Mutations in an antibody Fv directed at a PRC-barrel protein

The target was a PRC-barrel domain-containing protein from Eubacteriales: MRIGDMKHKEVINTIDGSRLGYVCDVEIDWTTGRVKTLIIPGPSKMMGLFGRELEYVVPWSNIKKVGEDIILVELATEEFLQEAKF

The starting binder was an antibody Fv: VH: QVQLQQSGPRLVRPSQTLSLTCAISGDSIGSYITFWSWIRQSPSRGLEWLGRTFYVEEWDNDYAVSVKSRITVNPDTSRNQFTLQLNSVTPEDTALYYCARASGPEEPGSAGYFDYWGQGTLVTVSS VL: QSALTQPASVSGSPGQSITISCTGTSSDVISLNNVNWYQQHPDKAPKVLLYEVSKRPSGVSSRFSGSKSGNTASLTISGLQAEDQADYHCSSPARKEGTVFGGGTKLTVL

Here is the predicted structure of the unmutated complex.
Amino acid sequence: MRIGDMKHKEVINTIDGSRLGYVCDVEIDWTTGRVKTLIIPGPSKMMGLFGRELEYVVPWSNIKKVGEDIILVELATEEFLQEAKF
Amino acid sequence: QVQLQQSGPRLVRPSQTLSLTCAISGDSIGSYITFWSWIRQSPSRGLEWLGRTFYVEEWDNDYAVSVKSRITVNPDTSRNQFTLQLNSVTPEDTALYYCARASGPEEPGSAGYFDYWGQGTLVTVSS
Amino acid sequence: QSALTQPASVSGSPGQSITISCTGTSSDVISLNNVNWYQQHPDKAPKVLLYEVSKRPSGVSSRFSGSKSGNTASLTISGLQAEDQADYHCSSPARKEGTVFGGGTKLTVL
């Protein structure tokens, strides 16, 4: 599987059934060559006054299953929703 | 309209297997991102989620840690129903058992809730 | 105890407002943006009142409202009516791959 193929897979949180969207980026551990996290775009605005770029940072260990058209994840709290990095 | 109809025995002896069935009308058990759960209620523990089955690309299950070694939840697509099997029961498994549906939210980042419940089955575990 | 703590009972008179609390007792449930509330009349299955803290499903009276502050979610019932006498349960997702329910609150309408 190519990393680019992940961008065509919908990420679904099995804790609550929420559809988080599609992978936009990954973080890689350069020393091991392993994927560390999946990055999915999150909500970009709060109350419409000031936008914050947020993203879901999903550790590889929170992936339950990688399917053909989906990625199942287990995110029990909002602790994985973070401000986007440059 | 979605309805969940439960069936199964109401008295089970200790060490035996508790088996319940939940028949679904007004929806398909294979509906995308739809979770079919078993929940029980007792005076000492209140409501307690036990486990679920659901279909996305294939059938999958999740079970509460407290019962994971003893529980199985199985879909039956030909009968549009799902079952609970809880092995090696004790009197502490005496409870009112419900099946319930939760569908995934339509909007990203929203959470679902249990929108349809079965009628409940009081199961007593005793000699 | 449950990771979600509710008072065992609450009472009020018709026309009053009452509030039922739901407090997370561990850091694993401290983020309560996904708290749901269920009403349960005797011998009936629970029925959802609120989801995602404060959202009402179609058909639920606006007398039911919800809020969250810190690690506590609250259900407020305004204009209390006799038919509101029931058990009330909160729930939230948890780290154990499922749903945690609070212990429940019995509301008595005097």

Numbering is sequential along each chain, not by an antibody scheme. Binder residues are marked VH or VL, and unmarked residues belong to the target. The site centered on two stretches of strand and loop, I12 to R19 and K64 to I70, with helical E78 also in contact. It mixed nonpolar side chains, charges and accessible backbone.

All structures and binding effects described here were predicted by computation, not measured. Each variant was made from and compared with the reference, meaning the best design up to that point.

Variant 1. Following VH F54A, the predicted complex was much less stable. The CDR-H2 phenylalanine had rested against T14, and with alanine the Fv could not be placed reliably. The ring may have supported the shape of its loop as well as touching the target. The starting design remained the reference.

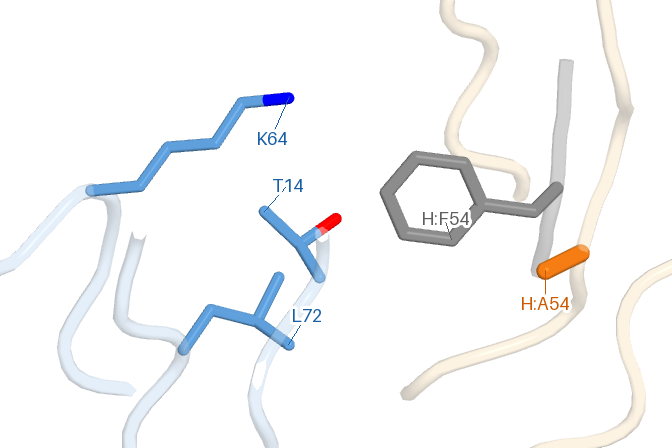
VH F54A, with the old side chain in gray, the new one in orange, and target T14, K64 and L72 in blue. Only one of the repeated predictions is pictured each time, with dashes for its possible hydrogen bonds; the text follows the consensus of the predictions, so the two can differ.

Variant 2. The predicted consequence of VH G104H was largely preserved binding. Glycine in CDR-H3 had only grazed G17, whereas histidine lay against it and hydrogen-bonded to its backbone. VL P93 also gained contact with D16. These additions brought no clear benefit, and glycine was retained.

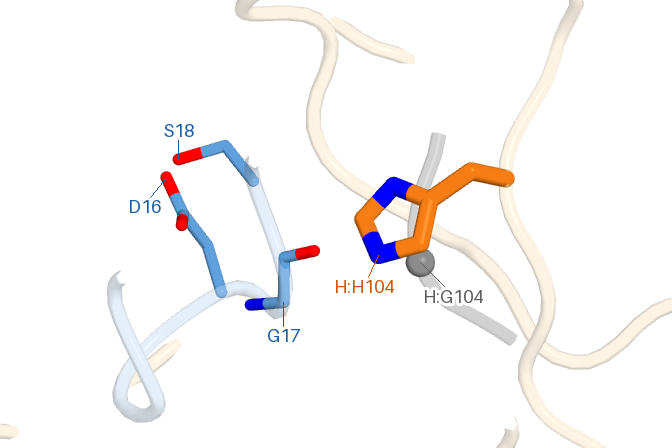
VH G104H with target D16, G17 and S18.

Variant 3. When VH E57D was modeled, the complex was destabilized. The CDR-H2 glutamate had lain along G67 to I70, hydrogen-bonding to the backbone of E68, D69 and I70 despite the like charge of D69. Aspartate gave no dependable binding geometry and was dropped. It kept the charge but, being a methylene shorter, probably lacked the reach.

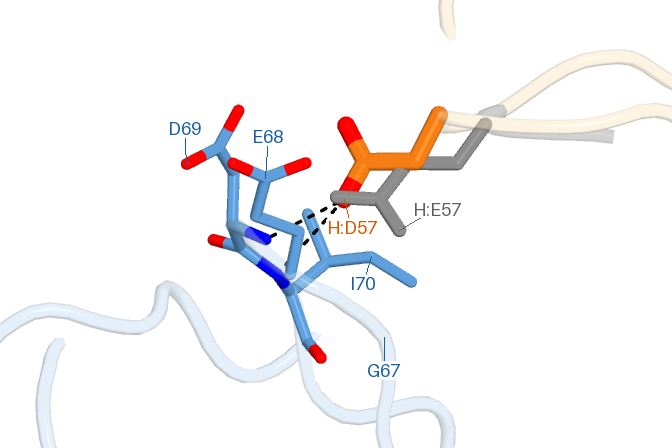
VH E57D with target G67, E68, D69 and I70.

Variant 4. VL A94Y against the reference was roughly a tie in predicted binding. Alanine and tyrosine alike made only glancing contact with I15. The large ring found no substantial new partner from this CDR-L3 position and was not adopted.

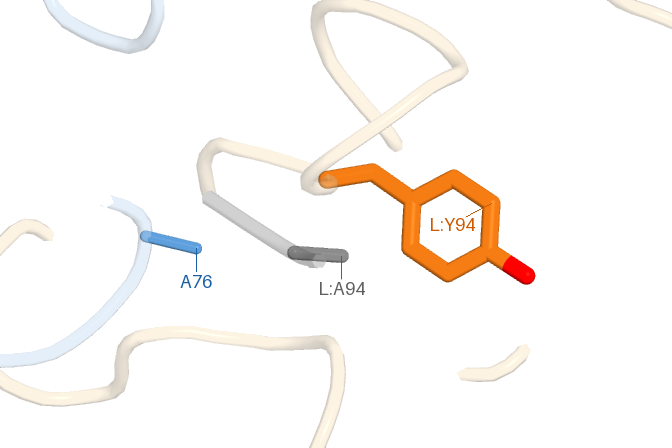
VL A94Y with target A76.

Variant 5. For VH E57R, the computed binding verdict was unfavorable. Glutamate had gripped the backbone of E68 to I70, but arginine left the arrangement of the complex uncertain. A positive charge might seem suited to an acidic loop, yet arginine cannot accept hydrogen bonds from backbone amides, which was probably the more important role. Glutamate stayed.

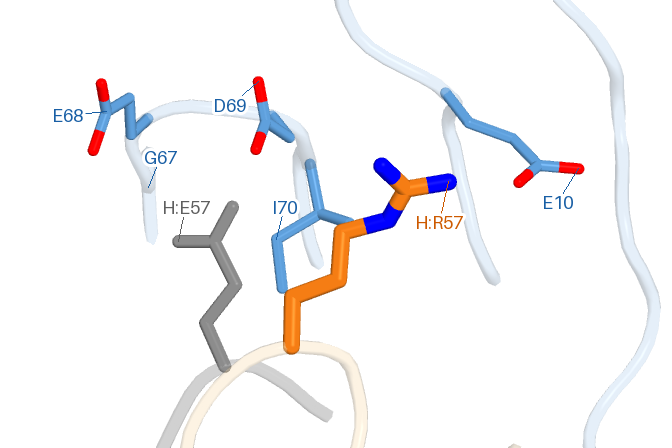
VH E57R with target E10 and G67 to I70.

Variant 6. With VL N33T in place, predicted binding stayed about level. The CDR-L1 asparagine had both touched and hydrogen-bonded to E78, while threonine kept only the packing. The bond therefore seemed to be worth little, as is common where water competes for polar groups. The reference was unchanged.

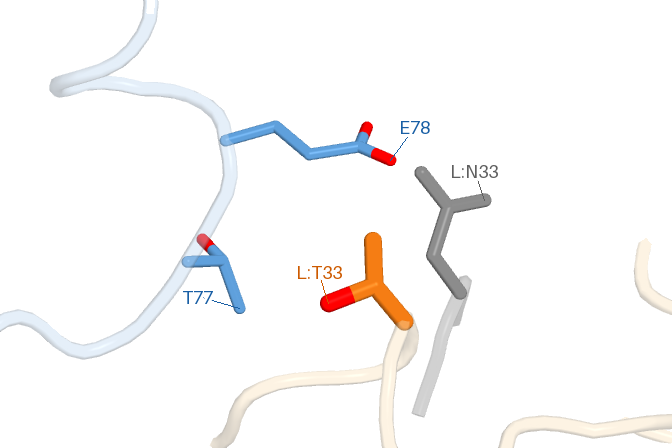
VL N33T with target T77 and E78.

Variant 7. Following VL N33H, the modeled complex was about equally stable. Histidine also met E78 without the hydrogen bond, suggesting that this position tolerated polar side chains of quite different shapes. Asparagine was retained.

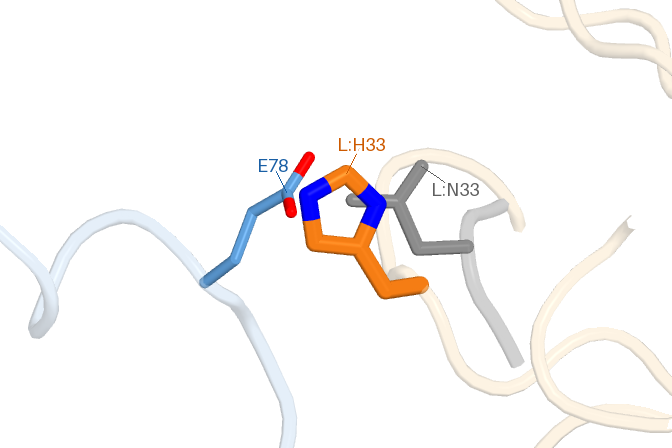
VL N33H with target E78.

Variant 8. The predicted consequence of VH I33V was strengthened binding. Isoleucine in CDR-H1 had contacted I12, G17 and R19, and valine gave up G17. Meanwhile VH Y32 gained packing against I12 and I70, and VH V56 against L72. Trimming the side chain may have let these neighbors settle closer to the target. This variant became the reference.

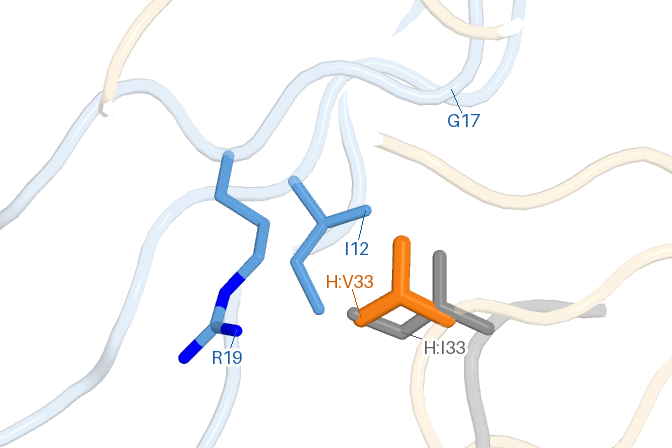
VH I33V with target I12, G17 and R19.

Variant 9. When VH V33F was modeled, the complex was greatly destabilized. Valine had fitted against I12 and R19, whereas phenylalanine yielded no trustworthy placement. The order of valine, then isoleucine, then phenylalanine suggested a tight space that penalized added bulk. Valine was kept.

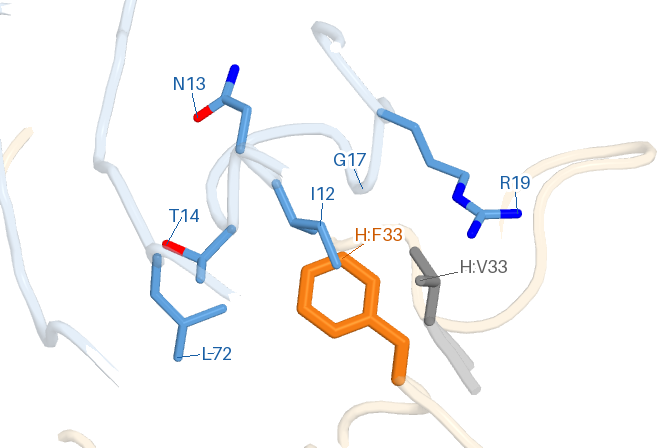
VH V33F with target I12, N13, T14, G17, R19 and L72.

Variant 10. VH Y32T against the reference gave the reference a large advantage in predicted binding. There, the CDR-H1 tyrosine hydrogen-bonded to E10 and nestled among E10, I12, R19 and I70. Threonine merely brushed R19 and was rejected. It still offered a hydroxyl, but was apparently too short to span both stretches of the site.

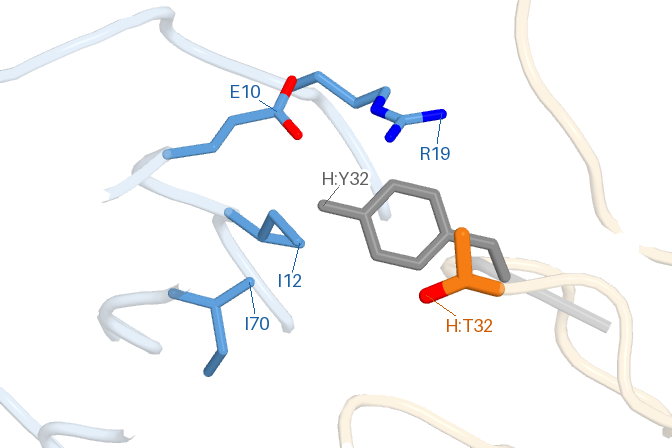
VH Y32T with target E10, I12, R19 and I70.

Variant 11. For VH V56L, the computed binding verdict was favorable. Valine in CDR-H2 had touched I70 and L72 and hydrogen-bonded through its backbone to K65. Leucine instead lay against I12 and L72, and VH F54 lost its contact with T14. A better fit of the longer side chain on the nonpolar strand surface plausibly outweighed these losses. The mutation joined VH I33V in the reference.

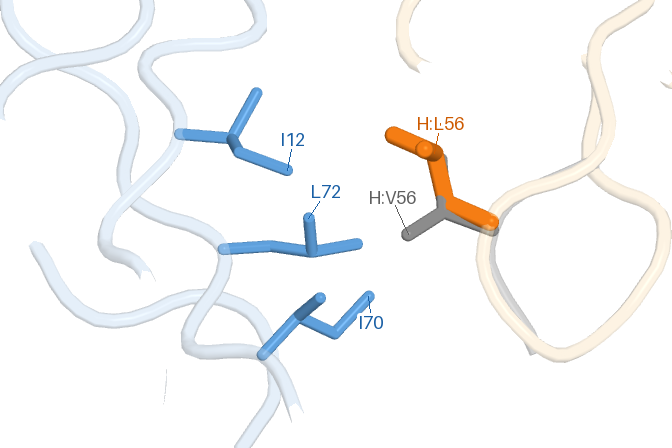
VH V56L with target I12, I70 and L72.

Variant 12. With VH E57I in place, predicted binding fell. Isoleucine contacted K65, V66, G67, I70 and L72, but lost the hydrogen bonds to the backbone of E68 to I70. Neither new packing nor removal of the like charge near D69 appeared to compensate. Glutamate stayed, its combination of reach and hydrogen-bond acceptors seemingly unmatched by aspartate, arginine or isoleucine.

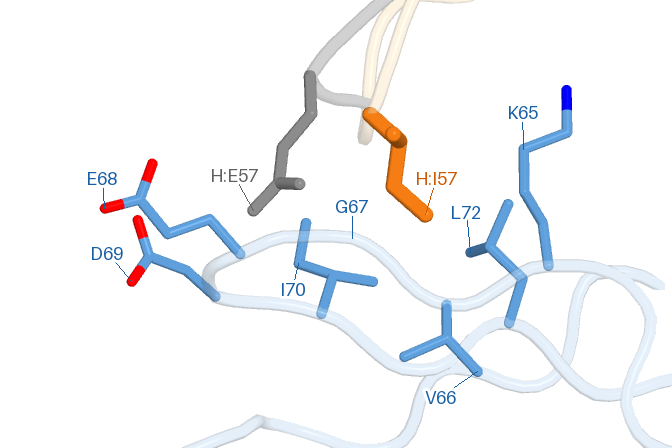
VH E57I with target K65 to I70 and L72.

Variant 13. Following VH Y32W, the predicted complex was far less stable. Tryptophan kept a hydrogen bond to E10 and contact with I12 and I70, but lost the packing against E10 and R19. Aromatic character and a hydrogen-bond donor were apparently insufficient without the shape of tyrosine. The mutation was discarded.

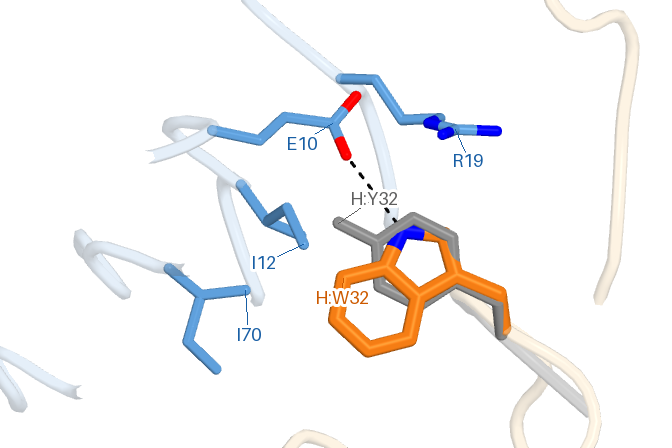
VH Y32W with target E10, I12, R19 and I70.

Variant 14. The predicted consequence of VL N34T was essentially preserved binding. Asparagine in CDR-L1 had hydrogen-bonded to D16, which threonine scarcely reached. As at VL N33, the bond seemed dispensable, and the reference stood.

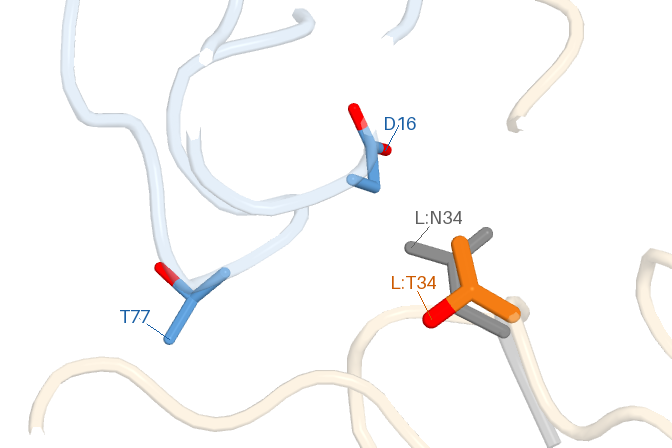
VL N34T with target D16 and T77.

Variant 15. When VH P108T was modeled, the complex was destabilized. Proline had only skimmed R19, and threonine made no lasting contact. Elsewhere in CDR-H3, VH G109 lost its backbone-to-backbone hydrogen bond with R19 and VH A111 lost contact with D16, although VH V33 in CDR-H1 gained contact with G17. Proline restricts backbone rotation and may have held CDR-H3 in its binding shape. It was retained.

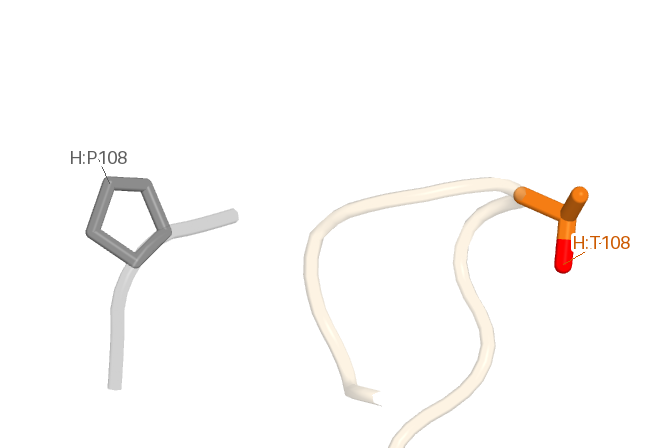
VH P108T, with the old binder laid onto the new pose and no target residue close enough to be drawn.

Variant 16. VH Y32D against the reference came out heavily in favor of the reference in predicted binding. Tyrosine had bridged E10, I12, R19 and I70, while aspartate gave no convincing bound structure and was rejected. Loss of the ring was the likely cause, perhaps aggravated by a negative charge near E10.

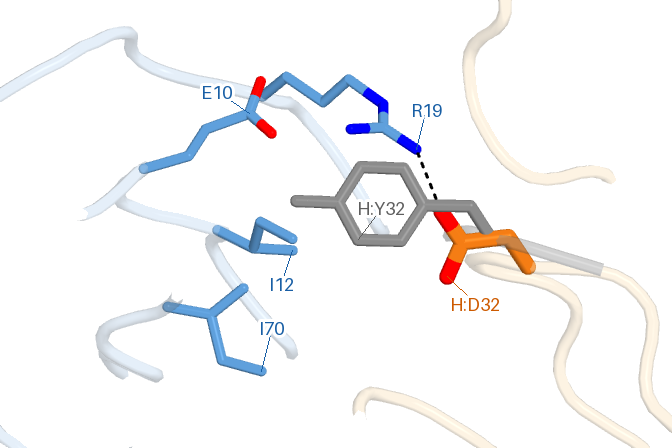
VH Y32D with target E10, I12, R19 and I70.

Variant 17. For VL S31N, the computed binding verdict was about neutral. Serine in CDR-L1 had no persistent target contact, whereas asparagine hydrogen-bonded to the backbone of A76. The bond may only have repaid the cost of displacing water, and the mutation was not carried forward.

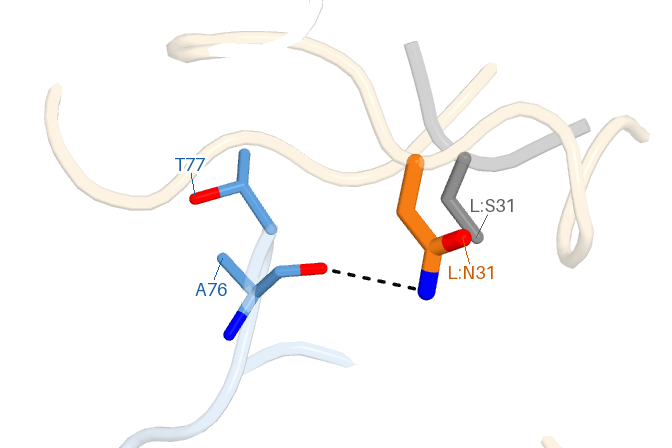
VL S31N with target A76 and T77.

Variant 18. With VH G30T in place, predicted binding rose. Neither residue at this CDR-H1 position engaged the target consistently, and VH E57 lost its packing against D69, so the contacts did not explain the gain. Replacing a flexible glycine might have steadied the loop. This variant became the reference.

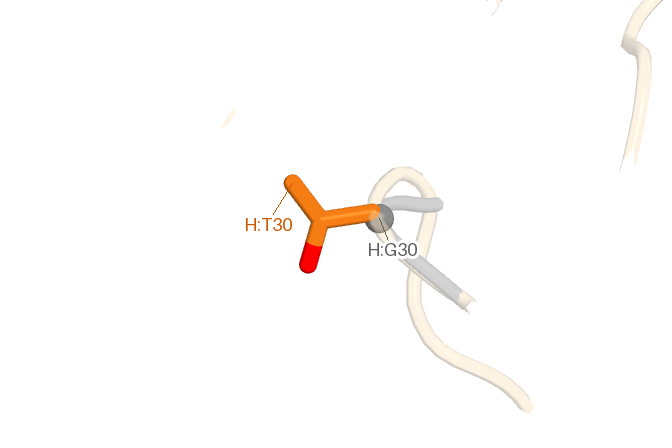
VH G30T, with no target residue close enough to be drawn.

The best design overall carried VH G30T, VH I33V and VH V56L, and was predicted to bind far better than the start: VH: QVQLQQSGPRLVRPSQTLSLTCAISGDSITSYVTFWSWIRQSPSRGLEWLGRTFYLEEWDNDYAVSVKSRITVNPDTSRNQFTLQLNSVTPEDTALYYCARASGPEEPGSAGYFDYWGQGTLVTVSS VL: QSALTQPASVSGSPGQSITISCTGTSSDVISLNNVNWYQQHPDKAPKVLLYEVSKRPSGVSSRFSGSKSGNTASLTISGLQAEDQADYHCSSPARKEGTVFGGGTKLTVL

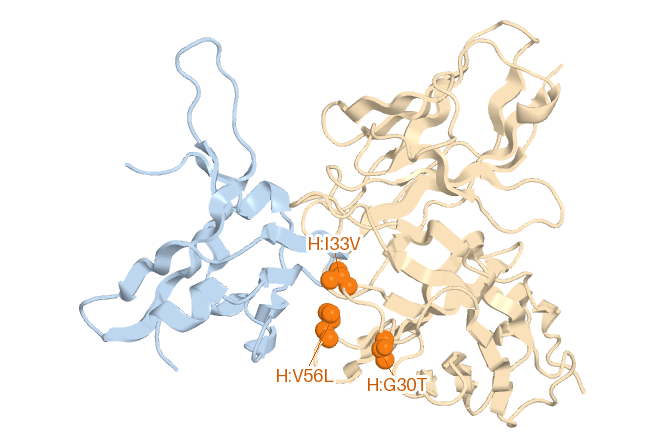
The whole final complex, with the target in pale blue, the binder in pale orange, and the side chains that differ from the start as orange spheres.

For this target, the predictions favored a close fit around the nonpolar I12, I70 and L72. That meant tyrosine at VH 32, also bonding to E10, a compact valine at VH 33 and leucine at VH 56. They also favored glutamate at VH 57 to engage the backbone of E68 to I70. Phenylalanine at VH 54, proline at VH 108 and threonine at VH 30 were preferred despite little direct contact in the final complex, possibly because they supported loop shape.

Around this core, the modeled interface had salt bridges from VH E58 to K65, from VH D60 and VH D62 to K64, and from VL R95 to E79, although no variant tested them. Mutations at VL 31, 33, 34 and 94 and at VH 104 made little difference, even when hydrogen bonds came or went. The predictions argued against added bulk at VH 33, smaller or larger substitutes for VH Y32, removal of the rings of VH F54 or VH P108, and shortening, neutralizing or reversing the charged side chain of VH E57.